The target is Fur-regulated basic protein FbpA, from Bacillaceae: MNLSPTRLTAGVEERRQHLIHKLWTMGYSEDRVGKQTEDMTLTELEQIHINLKCKFSSQMEVNLED

The starting antibody Fv, numbered sequentially along each chain: VH: QVQLVESGGGVVRPGRSLRLSCAASGFTFSGKPMNWVRQAPGKGLEWVAYIQADGSQKYYRDSVKGRFTISRDDSKNTLYLQMNSLRTEDTAVYYCARTAFFMFPSGTIGMEMDVWGLGTTVTVSS VL: DIVMTQSPLSLSVTPGEPASISCRSSQSVQLSDGSSDLDWYLQKPGHSPQLLIYLASNRASGVPDRFSGSGSGTEYTLKISRVEAEDVGVYYCMQNRHFPYTFGQGTKLEIK

Modelled complex:
Amino acid sequence: MNLSPTRLTAGVEERRQHLIHKLWTMGYSEDRVGKQTEDMTLTELEQIHINLKCKFSSQMEVNLED
Amino acid sequence: QVQLVESGGGVVRPGRSLRLSCAASGFTFSGKPMNWVRQAPGKGLEWVAYIQADGSQKYYRDSVKGRFTISRDDSKNTLYLQMNSLRTEDTAVYYCARTAFFMFPSGTIGMEMDVWGLGTTVTVSS
Amino acid sequence: DIVMTQSPLSLSVTPGEPASISCRSSQSVQLSDGSSDLDWYLQKPGHSPQLLIYLASNRASGVPDRFSGSGSGTEYTLKISRVEAEDVGVYYCMQNRHFPYTFGQGTKLEIK
């Protein structure tokens, strides 16, 4: 690592807060056992975000009839 | 305790309008997608409409599209269904229902309706 | 639209005996990860519907373990291992794979 641990932690925290806000706007604030997004790691939040996007895309599939 | 309470039902003639309300308490309403589901007398359940947590996406069954509008006011913890151009086939008990979002460790996400309201009755008759 | 077909539409069961309700969809409600967007709801007489099973096989909070769900693709089953008097009502399967969300016709369960 070429950065101090404090600087890396600050960058991670900034991205965590961004994802927490984004997930809240998508309707996700806690897991099934009540763990809040504020208590999740960046890795957990990124995985949730990817899976939510995929889930919503799959809901939008439509059989078109002309 | 988590609760949904509908109101605004009544008896109206065809072609008239009603607005249903669903008051939420006991949970963070702004973070939850919501649904309306109806049940005609003696019949089964029929999904009517869905709204995303931030209100950005709305979906309707075909028979109500263009006549009904789902909306939410997060500052009042209230879901709405504006019903215009009512028809006799719209006669039903209307329930609001919350969608739960939970991701399993596998990455699987459910969209189940885990909390239901008490229902409000709409009767459309000439 | 995905059509959900339940069978039987009516079921009369002796208390303590098992019950089984089938639900068939007109197209798959299963995702590529193997999960299925298939829920089961119970409406007890005079009450609002309540969630029993979600994602085909997961029991909702407070649902007794005598209820179980299974299935894949287009064919799903709700089983009650030992029916009790409080289980009386109408059972609905529902898909939330694609809009519009659709319910089965319902299965009325009664006690003999």

All structures and binding effects here are computed predictions, not laboratory measurements.

The first design makes heavy-chain Met111Lys, replacing a methionine that rests against the target's Lys55 and Phe56. The result is a predicted loss. The new complex cannot be modelled reliably, but a positive charge probably sits poorly beside another lysine and an aromatic ring.

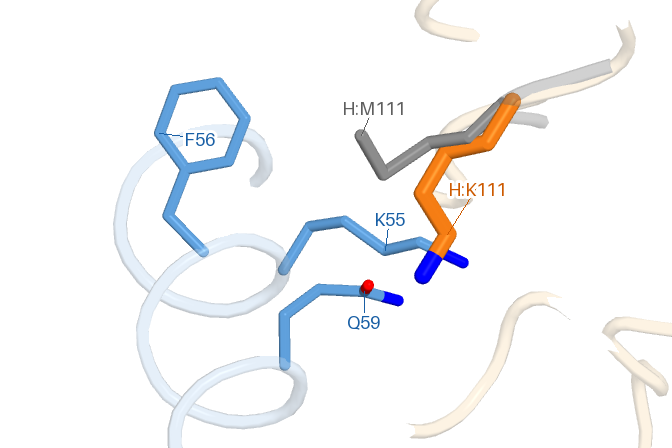
Heavy-chain Met111Lys overlaid on the earlier pose, with the old side chain gray, the new one orange, and target Lys55, Phe56 and Gln59 blue. Only one of the repeated predictions is pictured each time, with dashes for its possible hydrogen bonds; the discussion ignores those that don't recur across predictions.

Next, heavy-chain Asp54Ala comes with heavy-chain Met103Leu. The aspartate grazes target Thr25, while the methionine lies against target Tyr28, Ile48 and Asn51 and hydrogen-bonds to Tyr28 through its backbone. Together they give a predicted loss, with an uncertain pose. Branched leucine may fit less well than flexible methionine, though either mutation could be responsible.

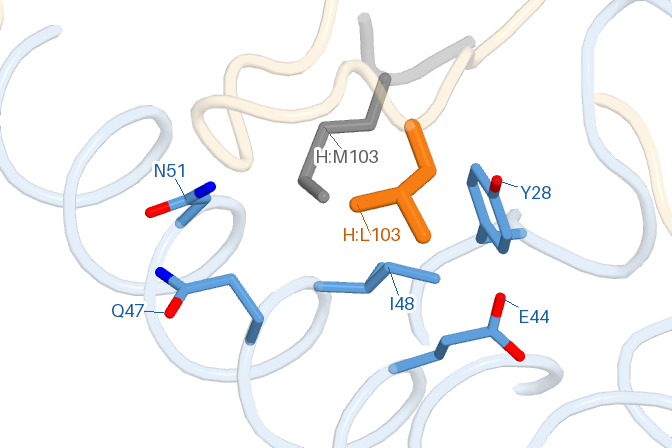
Heavy-chain Met103Leu near target Tyr28, Ile48 and Asn51.

Light-chain Arg97His and His98Gln alter neighbors in CDR-L3. The arginine hydrogen-bonds with target Ser58 and Gln59, and the histidine with the backbone of target Glu61. A loss is predicted. Those bonds may be disturbed, but the modelled complex is too uncertain to tell.

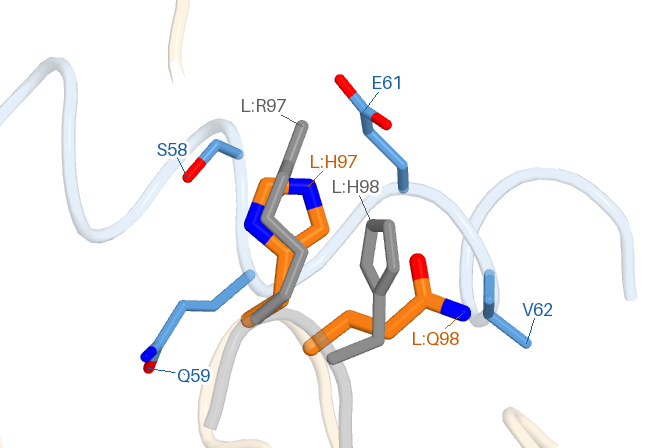
Light-chain Arg97His and His98Gln beside target Ser58, Gln59 and Glu61.

Heavy-chain Tyr59Thr shrinks a CDR-H2 residue that leans on target Met60. Predicted binding stays about the same, so the tyrosine remains. Its ring may contribute little, although the variant has no dependable pose to confirm that.

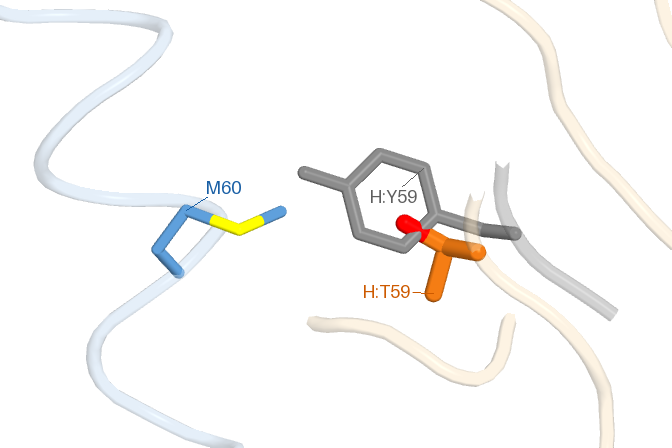
Heavy-chain Tyr59Thr next to target Met60.

Another design combines heavy-chain Ala53Gln with light-chain Tyr101His. The alanine brushes target Thr25, Met26 and Gly27, and the tyrosine hydrogen-bonds to target Gln59. This pair brings a predicted loss. With the geometry unresolved, crowding by glutamine and a broken hydrogen bond are both plausible causes.

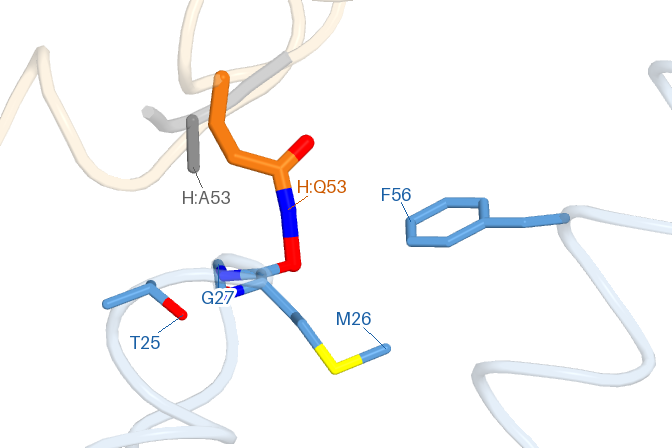
Heavy-chain Ala53Gln near target Thr25, Met26 and Gly27.

Light-chain Tyr101Asp changes that same partner of target Gln59 on its own. It too is a predicted loss, and its contacts cannot be assigned. Aspartate, like histidine, is shorter than tyrosine and may not reach the glutamine.

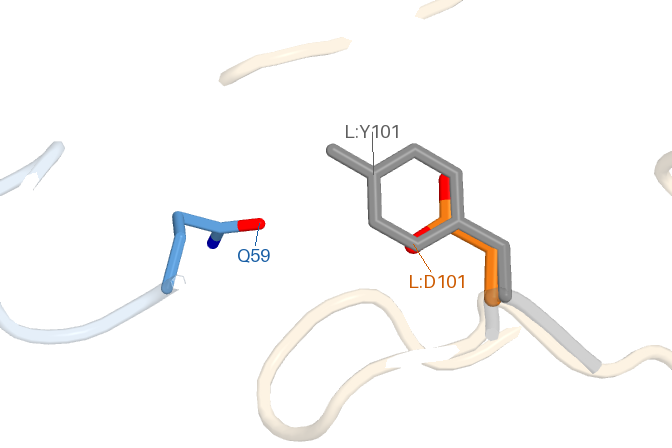
Light-chain Tyr101Asp overlaid on the earlier pose, with target Gln59.

Still working from the starting sequence, heavy-chain Phe101Leu replaces a CDR-H3 ring that contacts target Gly27, Tyr28 and Phe56. The outcome is a predicted gain, making this the best design so far. Leucine keeps Gly27 and Phe56 and trades Tyr28 for target Leu52, while heavy-chain Tyr59 loses its contact with target Met60. A smaller aliphatic side chain seems to settle better into this hydrophobic patch.

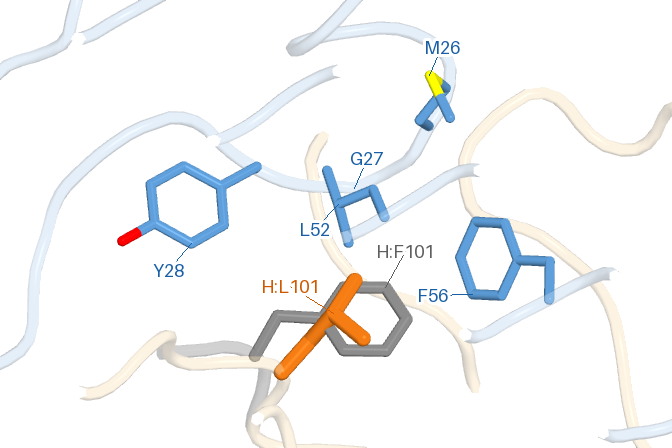
Heavy-chain Phe101Leu among target Gly27, Tyr28, Leu52 and Phe56.

With leucine carried forward, light-chain His98Tyr changes a residue that now touches target Val62. The prediction is essentially unchanged, and the mutation is not kept. Tyrosine lies against target Glu61 instead, perhaps exchanging one modest contact for another.

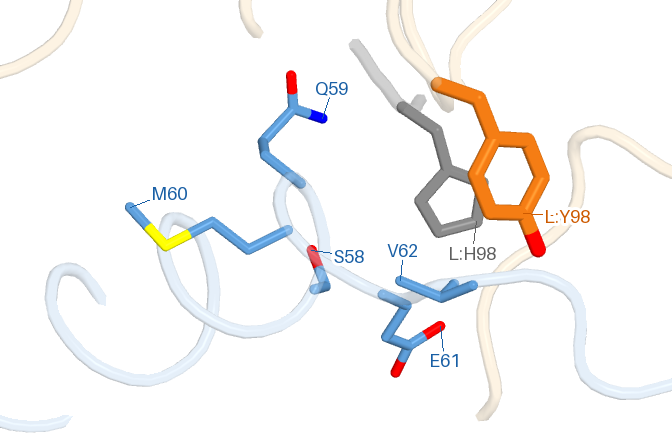
Light-chain His98Tyr beside target Glu61 and Val62.

Heavy-chain Gly107Thr adds a side chain where CDR-H3 only skims target Asn51. A large predicted loss follows, with no trustworthy placement of the antibody. So faint a contact does not explain it. The loop may need glycine's small size or its unusual backbone freedom.

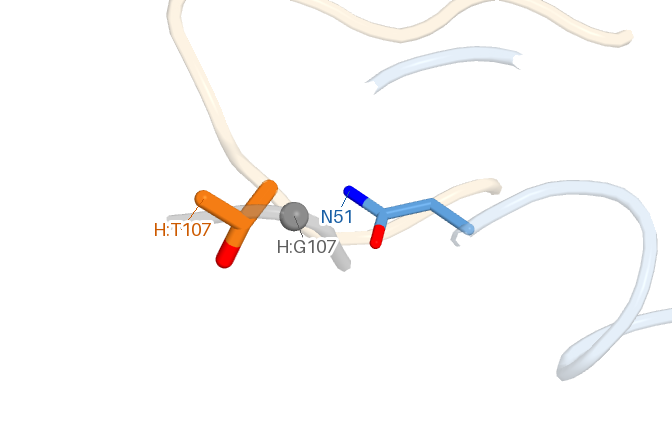
Heavy-chain Gly107Thr near target Asn51.

Heavy-chain Phe102Asp is paired with light-chain Asn96Tyr. The phenylalanine covers target Glu30, Asp31 and Arg32, and the asparagine's backbone hydrogen-bonds to target Gln59. The design shows a predicted loss. Tyrosine preserves the backbone bond, and aspartate forms a salt bridge with Arg32. However, that arginine loses its salt bridge to heavy-chain Glu112 and its contact with light-chain Tyr54, while heavy-chain Met103 shifts from target Asn51 to Leu52. The new charge pair may merely displace an existing one at the cost of packing, though neither mutation is tested alone.

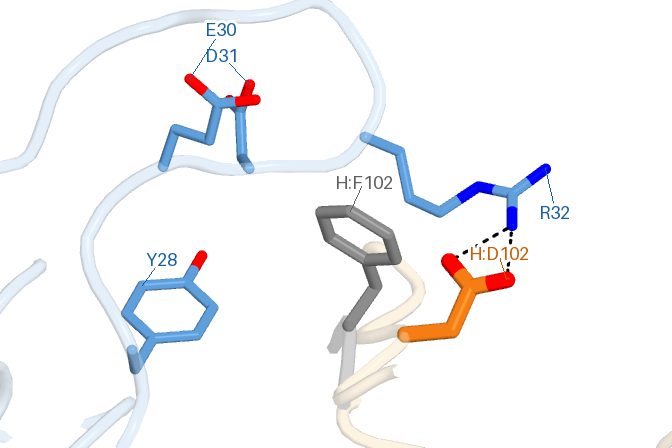
Heavy-chain Phe102Asp with target Glu30, Asp31 and Arg32.

Heavy-chain Gln52Tyr and Gly107His enlarge a glutamine resting on target Phe56 and the glycine near target Asn51. The prediction is a loss, and the binding geometry is unclear. This agrees with a need for glycine at that position, but the tyrosine's effect cannot be separated.

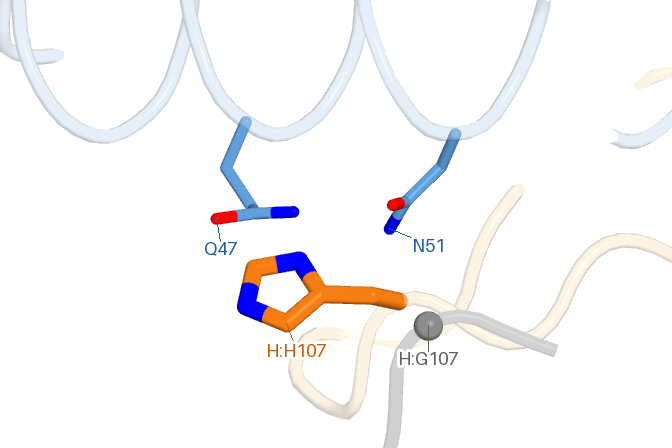
Heavy-chain Gly107His near target Gln47 and Asn51.

Light-chain Asp37Gly changes the CDR-L1 aspartate that forms a salt bridge with target Lys55. Here the predicted loss is large. No reliable structure emerges, but glycine cannot supply the charge, which probably leaves the lysine without a partner beside the antibody's hydrophobic residues.

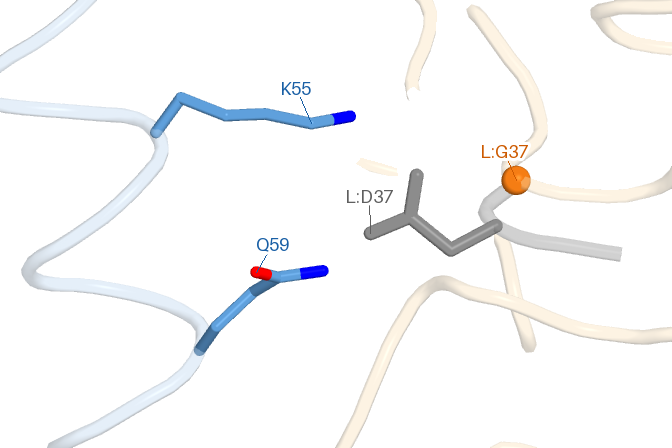
Light-chain Asp37Gly with target Lys55 and Gln59.

Heavy-chain Pro33Asn replaces a CDR-H1 proline in faint contact with target Gly27. It produces a large predicted gain and becomes the best design so far. Asparagine hydrogen-bonds to the backbone of target Met26. Nearby, heavy-chain Lys32 gains a hydrogen bond to target Ser29, and heavy-chain Gln52 bonds to the backbone of target Thr25 and meets Met26. Proline has no hydrogen-bond donor, so asparagine likely helps both by supplying one and by letting its neighbors engage.

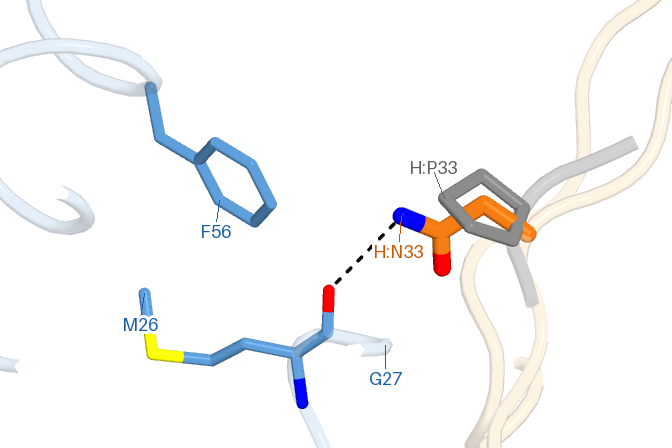
Heavy-chain Pro33Asn beside target Met26, Gly27 and Phe56.

On that background, heavy-chain Phe102Tyr adds a hydroxyl to the ring spanning target Glu30, Asp31 and Arg32. Predicted binding holds level, and phenylalanine stays. Tyrosine covers the same residues, though a backbone hydrogen bond to Arg32 disappears. The shared ring is probably what counts.

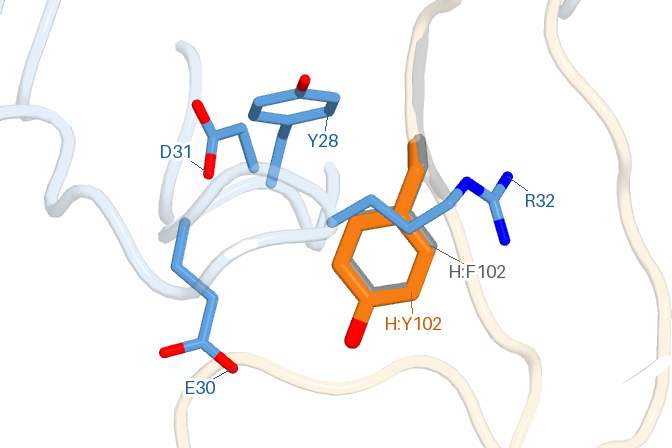
Heavy-chain Phe102Tyr with target Glu30, Asp31 and Arg32.

Heavy-chain Gly31His and Leu101Ile arrive together. The glycine lightly touches target Trp24, Gly27 and Tyr28, and the leucine now contacts target Gly27, Tyr28, Leu52 and Phe56. A predicted gain makes this the best design so far. Histidine lies against target Trp24 and Ser29, and isoleucine keeps the leucine's partners except Tyr28. Hydrogen bonds to the target from heavy-chain Lys32, Phe102 and Met103 drop out. Added packing may outweigh them, but neither mutation can take the credit alone.

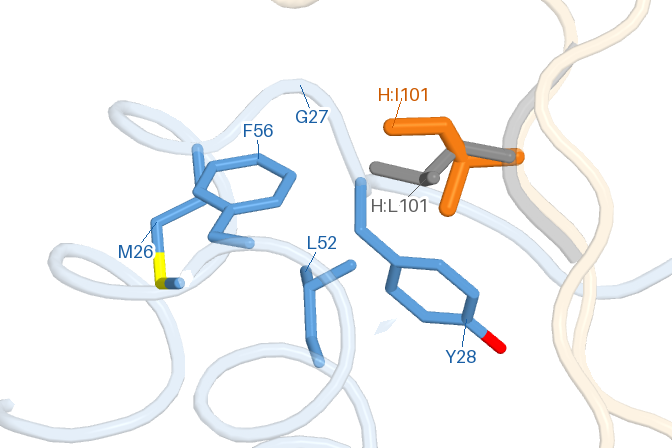
Heavy-chain Leu101Ile among target Gly27, Leu52 and Phe56.

From there, heavy-chain His31Arg and light-chain His98Arg replace two histidines. The first touches target Trp24 and Ser29, and the second now hydrogen-bonds to the backbone of target Ser58 and Gln59. Little change is predicted, so both histidines remain. Heavy-chain Arg31 keeps the same partners, light-chain Arg98 moves against target Glu61, and light-chain Phe99 gains a backbone-to-backbone bond with target Gln59. These exchanges may roughly cancel.

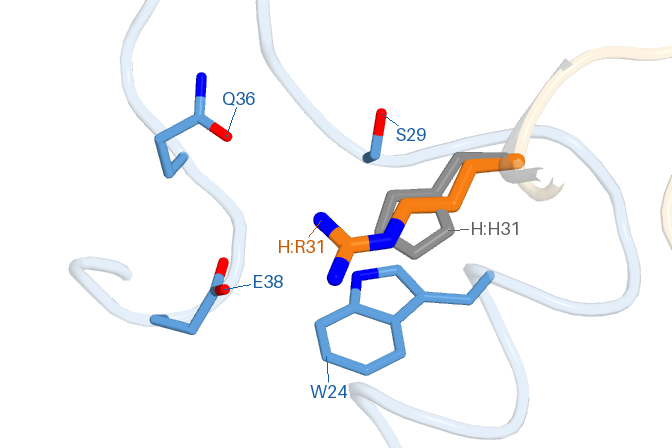
Heavy-chain His31Arg near target Trp24 and Ser29.

The best design overall carries heavy-chain Gly31His, Pro33Asn and Phe101Ile, with a confidently modelled interface and a large predicted gain over the start: VH: QVQLVESGGGVVRPGRSLRLSCAASGFTFSHKNMNWVRQAPGKGLEWVAYIQADGSQKYYRDSVKGRFTISRDDSKNTLYLQMNSLRTEDTAVYYCARTAIFMFPSGTIGMEMDVWGLGTTVTVSS VL: DIVMTQSPLSLSVTPGEPASISCRSSQSVQLSDGSSDLDWYLQKPGHSPQLLIYLASNRASGVPDRFSGSGSGTEYTLKISRVEAEDVGVYYCMQNRHFPYTFGQGTKLEIK

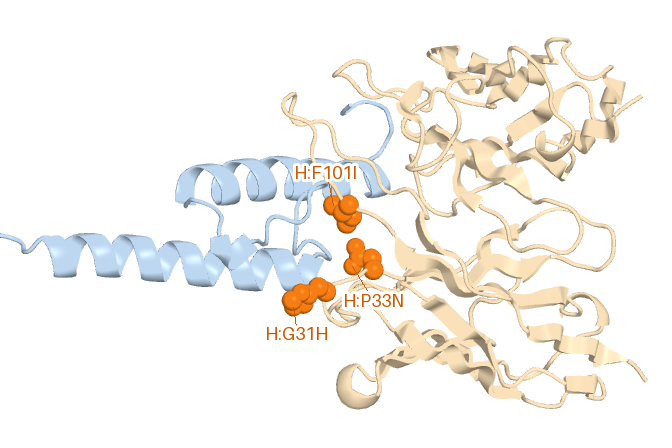
The whole final complex, with the target pale blue, the antibody pale orange and the side chains that differ from the start as orange spheres.

Against this target, the predictions favor a hydrophobic CDR-H3 supported by well-placed polar groups. Heavy-chain position 101 suits leucine or isoleucine against target Leu52 and Phe56, and heavy-chain 102 accepts either phenylalanine or tyrosine over target Glu30 to Arg32. Heavy-chain Met103, Ile109 and Met111 line the target's helical surface. In CDR-H1, the predictions favor asparagine at 33 to bond with the backbone of target Met26, while histidine or arginine at 31 can cover target Trp24.

On the light chain, they favor keeping Asp37 paired with target Lys55 and Tyr101 within reach of target Gln59, while position 98 is more tolerant. The clearest things to avoid are removing that aspartate, replacing heavy-chain Gly107 with something bulkier, and putting lysine at heavy-chain 111. A new salt bridge also deserves caution if it costs existing contacts around target Arg32.